Side-chain choices in a minibinder against a CinA family protein

A phenylalanine sits in a loop of our target, a CinA family protein from Alphaproteobacteria, with aromatic rings from the binder resting against it. That loop, a strand and the nearby helices make up the site for a 65-residue minibinder. All the structures and effects that follow are computed predictions, plausible but unconfirmed by experiment.

The target sequence is: MAEALDPAIPRQIDDLAQEVLREACERELMISAAESCTGGLLASLLTDIPGQSHAFERGFVTYTNEAKNEMLGVSMEILDNDGAVSERAAVAMAEGALAHSRADLAVSITGFAEGGPGQPAGLVHFACASKDGATHHVEKRFGDIGRAQLRVCALETALMLLRDQLAQSRKAAA

The starting binder is: SRFYFFGHMVDLDELSEEEKEIYREIMLKFIKYNLKNGGEDNPDFRQFMKQVEEDEELYEFLFDQ

Computed backbone of the complex, before any changes:
């Protein structure tokens, strides 16, 4: 579908991405991302900001369970028992992205952009991992809002997690 | 009008007409889904609907602009 290939990104989300990268650049921190349902759109957004995209270290697009296991080290126990769209998977994906990159912060996105049997449309799990802190998890239930629209909401949530993590570590470092 | 949607502050006065359309479509689909599927246990739905009830400009933006 055309909307799945080229969603319009509200400027407010671009502004949030710029804020996140500016903060990371100022603190000489690197960011990585592990994406499933967003298909690389977060990485695309973070690499499209002039002068600041060097704070984005790398991205992982792990659409299958095998990719999550092989690229990020997400255990097959988690994938078989909890599923790819779960708190445990999101946490493992973020920690994996951190461990398999040079990043200081990593965010993960895993969810059901379109629903199916036993797969609630718009259920998305997020996690944000850092070298010096606990991994934070968020579950959002966006509902059956459409694939393109779900991806927009997921990008916004992931960026907010990164921003919040940067704000928390800034207080601790001061 | 300023309000929160999934924790992100949205300011209607700063949105283009295209951006308003994007947010309006997302929000209406979110409302429709949750009304049909027991969304009262979804904290983001509860927070959003409370704002819709209390903000006439937001209500008009969503339901008849």
């Amino acid at each position: 579908m055309a909307e799945a290939l080229d969603p319009a990104i509200p400027r407010q989300i671009d502004d949030l991405a710029q804020e996140v990268l500016r903060e990371a650049c100022e603190r000489e921190l690197m960011i990585s991302a592990a994406e499933s349902c967003t298909g690389g759109l977060l990485a695309s957004l973070l690499t499209d900001i002039p002068g600041q995209s060097h704070a984005f270290e790398r991205g992982f697009v792990t659409y299958t369970n095998e990719a999550k296991n092989e690229m990020l080290g997400v255990s097959m126990e988690i994938l078989d028992n909890d599923g790819a769209v779960s708190e445990r998977a999101a946490v493992a994906m973020a920690e994996g992205a951190l461990a398999h990159s040079r990043a200081d912060l990593a965010v993960s996105i895993t969810g059901f952009a379109e629903g199916g049997p036993g797969q609630p449309a718009g259920l998305v799990h997020f996690a944000c991992a850092s070298k010096d802190g606990a991994t934070h998890h968020v579950e959002k239930r966006f509902g059956d809002i459409g694939r393109a629209q779900l991806r927009v909401c997921a990008l916004e949530t992931a960026l907010m997690l990164l921003r919040d993590q940067l704000a928390q570590s800034r207080k601790a470092a001061a | 009008s300023r309000f929160y949607f999934f924790g992100h502050m949205v300011d209607l006065d700063e949105l283009s007409e295209e951006e308003k359309e994007i947010y309006r479509e997302i929000m209406l689909k979110f409302i429709k889904y949750n009304l049909k599927n027991g969304g009262e246990d979804n904290p983001d739905f509860r927070q959003f609907m409370k704002q819709v009830e209390e903000d006439e400009e937001l209500y008009e933006f969503l339901f008849d602009q």

The phenylalanine is target Phe142, and the rings belong to binder Phe6 and Phe30. The binder's first helix runs from target Pro10, past Gln149, Val152 and Cys153, to Ile145, while its second strand meets target Gln12, Glu156 and Met160. We compare each mutant with the parent, meaning the best design so far.

We begin with E19D, in the binder's first helix, which is predicted to improve binding greatly. Glutamate lies against target Pro10 and Arg11 and hydrogen-bonds to the Arg11 backbone. Aspartate does the same and also reaches the backbone of Gln12. Elsewhere, binder Leu15 settles against target Gln12, and binder Tyr23 gains a hydrogen bond to target Glu156. The shorter side chain probably places the same charge more snugly against the backbone. This mutant becomes the parent.

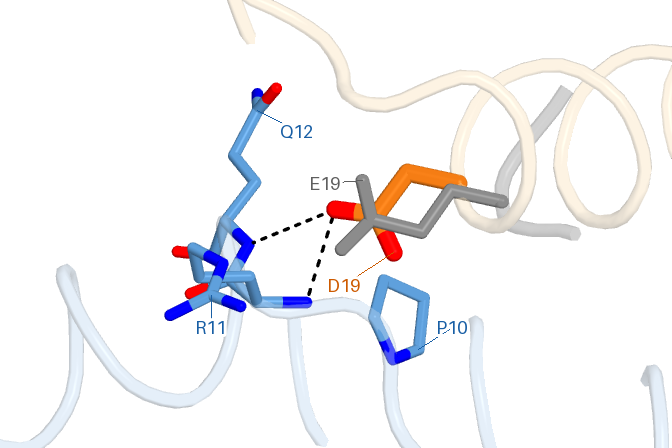
E19D beside target Pro10, Arg11 and Gln12, with the old side chain in gray, the new one in orange and target residues in blue. In every panel, a dashed line is a polar contact in that particular model; the text goes by what most predictions agree on, which may be fewer bonds.

F6V, in a binder loop, is predicted to impair binding. Phenylalanine spreads across target Lys140, Arg141 and Phe142, whereas valine misses Arg141. Binder His8 also trades its hydrogen bond with target Gln12 for one with Thr157. A small, branched side chain seems unable to cover this stretch, so Phe6 stays.

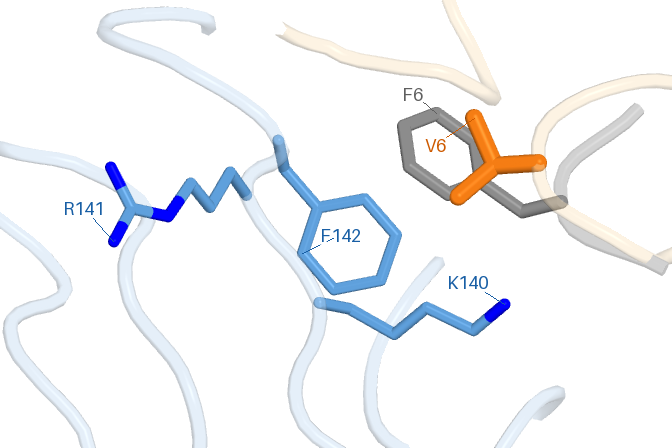
F6V with target Lys140, Arg141 and Phe142.

With F6L, the prediction is again impaired binding. Leucine touches target Phe142 and makes a backbone hydrogen bond to Lys140, but gives up the packing against Lys140 and Arg141. Binder His8 loses its hydrogen bonds to target Gln12 and Glu156. Being hydrophobic is apparently not enough at position 6, where a broad, flat ring may matter.

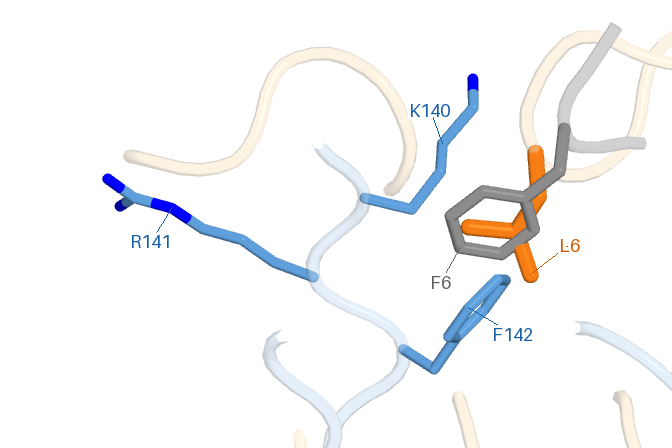
F6L beside target Lys140, Arg141 and Phe142.

I26W, in the first helix, is predicted to impair binding severely. Isoleucine nestles against Gln149, Val152 and Cys153 on a target helix. The mutant cannot be placed reliably on the target, so we can only infer that tryptophan is too bulky for the space.

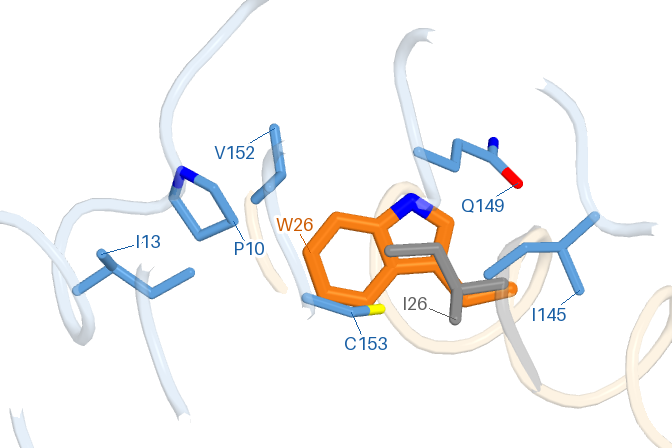
I26W among target Pro10, Ile13, Ile145, Gln149, Val152 and Cys153.

E18D, in the same binder helix, leaves predicted binding essentially unchanged. Glutamate only grazes target Ala8, and aspartate makes no lasting contact. The shortening that matters at position 19 has little to act on here, and the parent keeps Glu18.

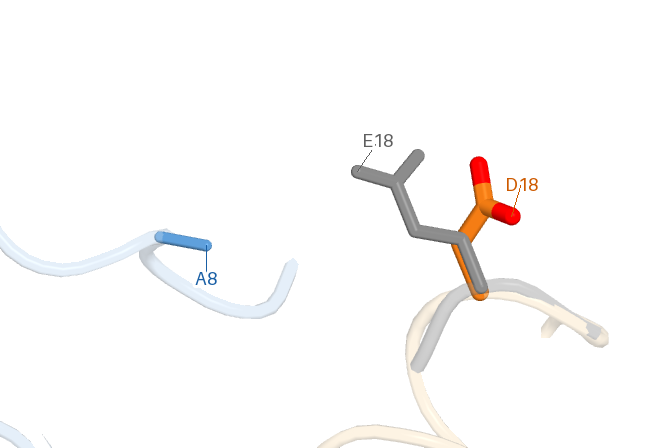
E18D near target Ala8.

For I26G, binding is predicted to be greatly impaired. Glycine removes the side chain that meets target Gln149, Val152 and Cys153, and no dependable arrangement of the complex emerges. Lost packing is a likely cause, and glycine's flexibility may also loosen the binder helix.

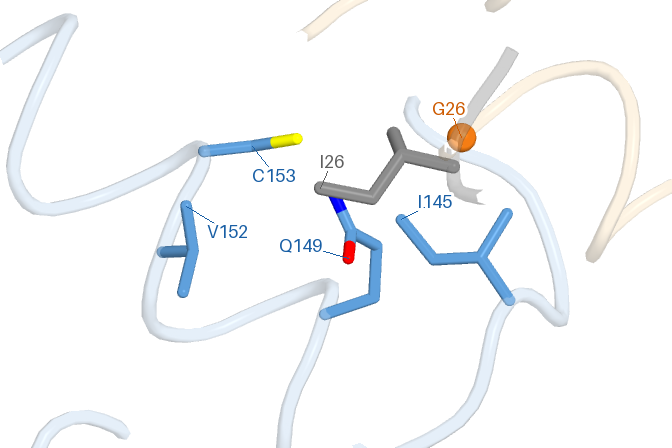
I26G with target Ile145, Gln149, Val152 and Cys153.

The loop substitution L15H is predicted to impair binding sharply. Leucine rests against target Gln12, and histidine keeps that contact while adding a hydrogen bond to it. Meanwhile, binder His8 loses its own bond to Gln12 and comes against target Thr157. The histidines may be competing for a partner, which reminds us that a new hydrogen bond need not be a net gain.

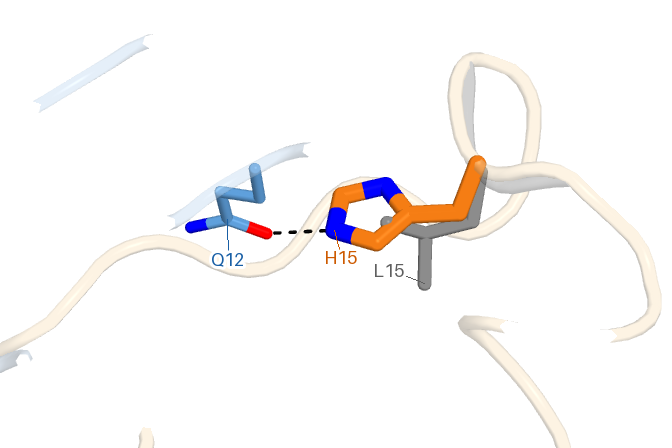
L15H beside target Gln12.

V10I, on the binder's second strand, is predicted to improve binding. Valine and isoleucine alike only brush target Gln12, so the contacts do not explain the result. The extra carbon might help the binder's own packing. Ile10 joins Asp19 in the parent.

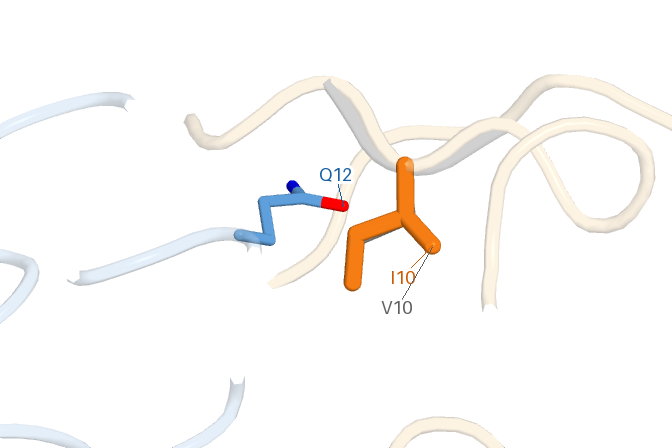
V10I near target Gln12.

Back in the first helix, K29L is predicted to impair binding greatly. Lysine lies against target Ile145, a plausible partner for leucine too, yet the mutant finds no trustworthy position on the target. Lysine's reach or its charge may be needed, though we have no new contacts to judge by.

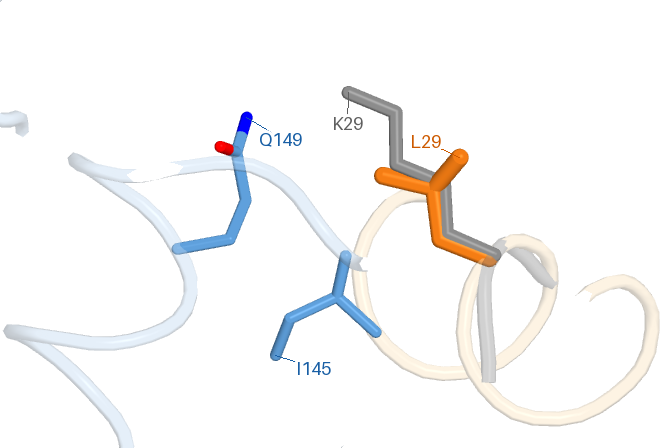
K29L laid onto the parent's pose, with target Ile145 and Gln149.

F6L, now made in the parent carrying Ile10, is predicted to impair binding here too. Leucine again keeps target Phe142 and forms a backbone hydrogen bond to Lys140, without the ring's packing on Lys140 and Arg141. This time binder Met9 loses its backbone hydrogen bond to target Gln12. The preference for phenylalanine holds in both backgrounds.

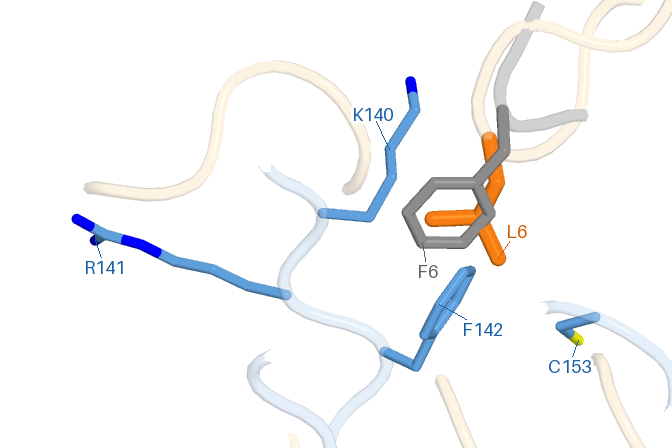
F6L with target Lys140, Arg141, Phe142 and Cys153.

For H8S, on the second strand, the prediction is improved binding. In this parent, histidine hydrogen-bonds to target Glu156 and touches Glu156 and Met160. Serine keeps all of that and adds a hydrogen bond to target Gln12. Its small hydroxyl probably fits between the two polar partners more easily than a ring does. Ser8 is carried forward with Ile10 and Asp19.

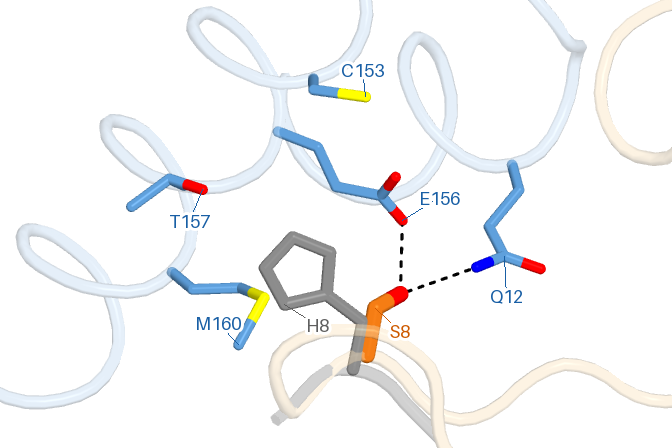
H8S among target Gln12, Cys153, Glu156, Thr157 and Met160.

I26Y is predicted to impair binding severely. With tyrosine replacing the isoleucine that faces target Gln149, Val152 and Cys153, the binder's placement becomes uncertain. Taken with tryptophan and glycine, this suggests a space that must be filled but has no room for a large ring.

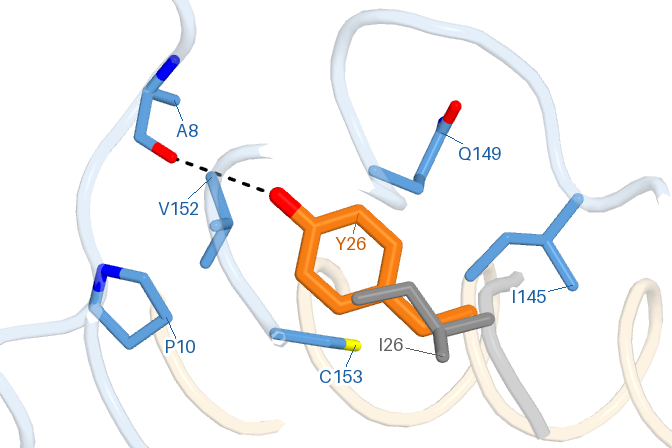
I26Y among target Ala8, Pro10, Ile145, Gln149, Val152 and Cys153.

One helical turn away, I22L is predicted to impair binding sharply. Isoleucine touches target Ala8 and Pro10, while leucine keeps only Pro10, and binder Ile26 loses touch with target Val152. The two side chains have the same atoms, so the position of the branch probably decides how well this helix seats.

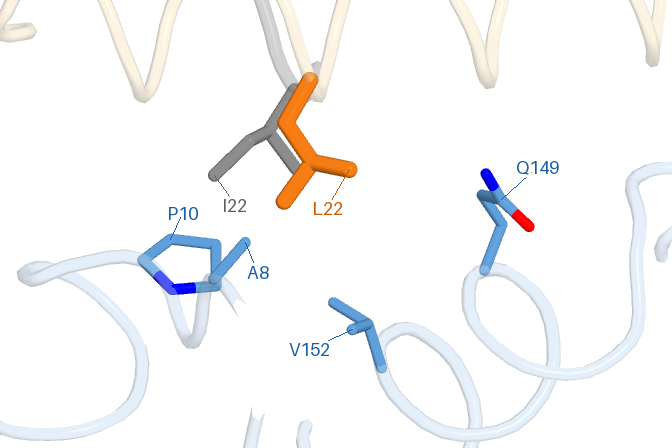
I22L with target Ala8, Pro10, Gln149 and Val152.

With N42Y, in a binder loop, binding is predicted to be greatly impaired. Asparagine hydrogen-bonds to the backbone of target Arg141, and the tyrosine mutant yields no reliable complex. A long aromatic side chain presumably cannot reproduce the bond that a compact amide makes.

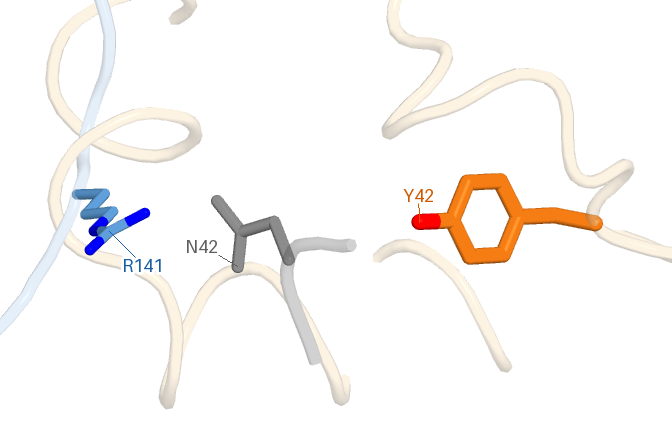
N42Y laid onto the parent's pose, beside target Arg141.

Y23I, in the first helix, is predicted to impair binding severely. Tyrosine rests on target Pro10, and with isoleucine we cannot say where the binder sits. Aromatic faces often pair well with proline rings, and a shorter, branched side chain may be a poor substitute.

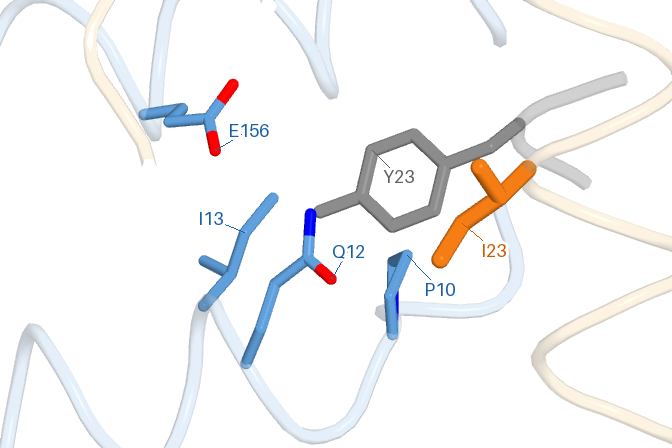
Y23I with target Pro10, Gln12, Ile13 and Glu156.

For K29Y, we see a large predicted impairment of binding. Tyrosine meets target Ile145 just as lysine does, and binder Asp19 gains a contact with target Arg11. These contacts do not account for the loss, although the missing positive charge might.

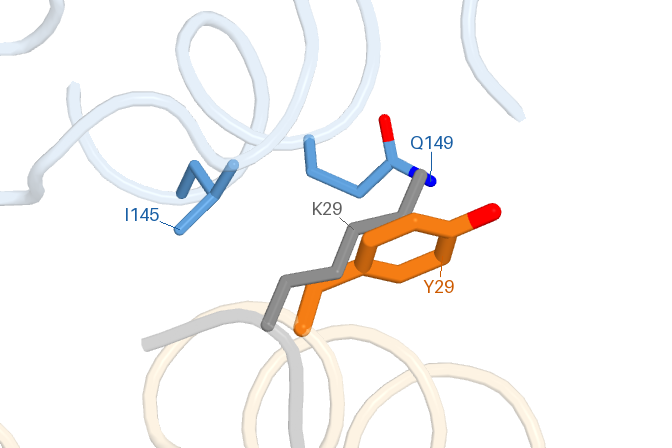
K29Y beside target Ile145 and Gln149.

K29M is predicted to impair binding greatly as well. Methionine keeps target Ile145 and adds Gln149. Binder Leu15 comes against target Gln12, and binder Asp19 gains packing on target Arg11 and a hydrogen bond to the Gln12 backbone, so lost contacts are not the explanation. Leucine, tyrosine and methionine all remove the charge, which suggests that lysine contributes more than its greasy stem.

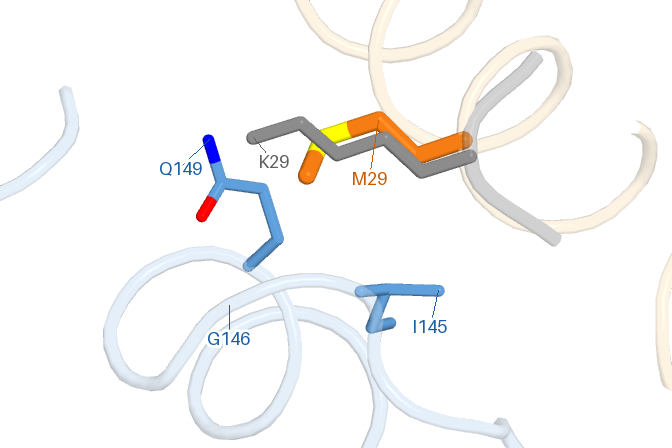
K29M with target Ile145, Gly146 and Gln149.

The best design of the series is therefore H8S+V10I+E19D. It is predicted to bind far better than the starting binder, and its interface is modelled with confidence.

Its sequence is: SRFYFFGSMIDLDELSEEDKEIYREIMLKFIKYNLKNGGEDNPDFRQFMKQVEEDEELYEFLFDQ

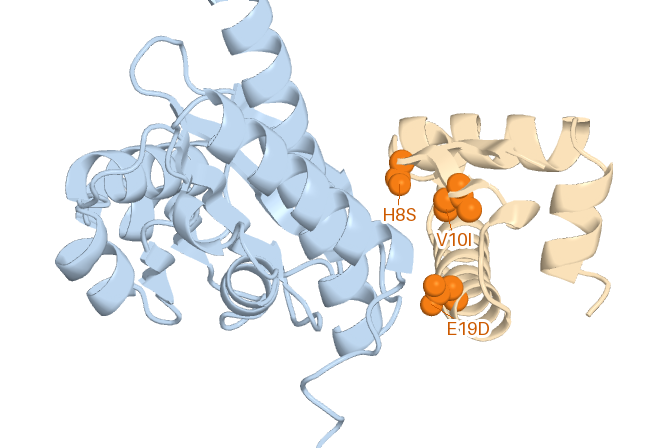
The whole final complex, with the target in pale blue, the binder in pale orange and the side chains of H8S+V10I+E19D as orange spheres.

So what does this target want from a binder? Around target Pro10, Arg11 and Gln12, the predictions favor a short acid at binder position 19 to meet the backbone, with isoleucine at 22 and tyrosine at 23 against the proline. They favor serine at 8, bridging target Gln12 and Glu156, leucine over histidine at 15, and isoleucine at 10 for reasons the contacts leave open. Binder Ile26 appears well sized for target Gln149, Val152 and Cys153. From target Lys140 to Ile145, the preference is for phenylalanine at binder position 6, asparagine at 42 and lysine at 29. Binder Glu25, Phe30, Tyr33 and Asp44 also make contacts, the last a salt bridge to target Lys140, but no mutant tests them.

The predictions argue against enlarging or emptying position 26, moving the branch at 22, trading the rings at 6 and 23 for aliphatic side chains, putting a bulky ring at 42 and removing the charge at 29. The substitutions they reward are modest ones: two shorter polar side chains that keep their partners, and one extra carbon at the edge of the site.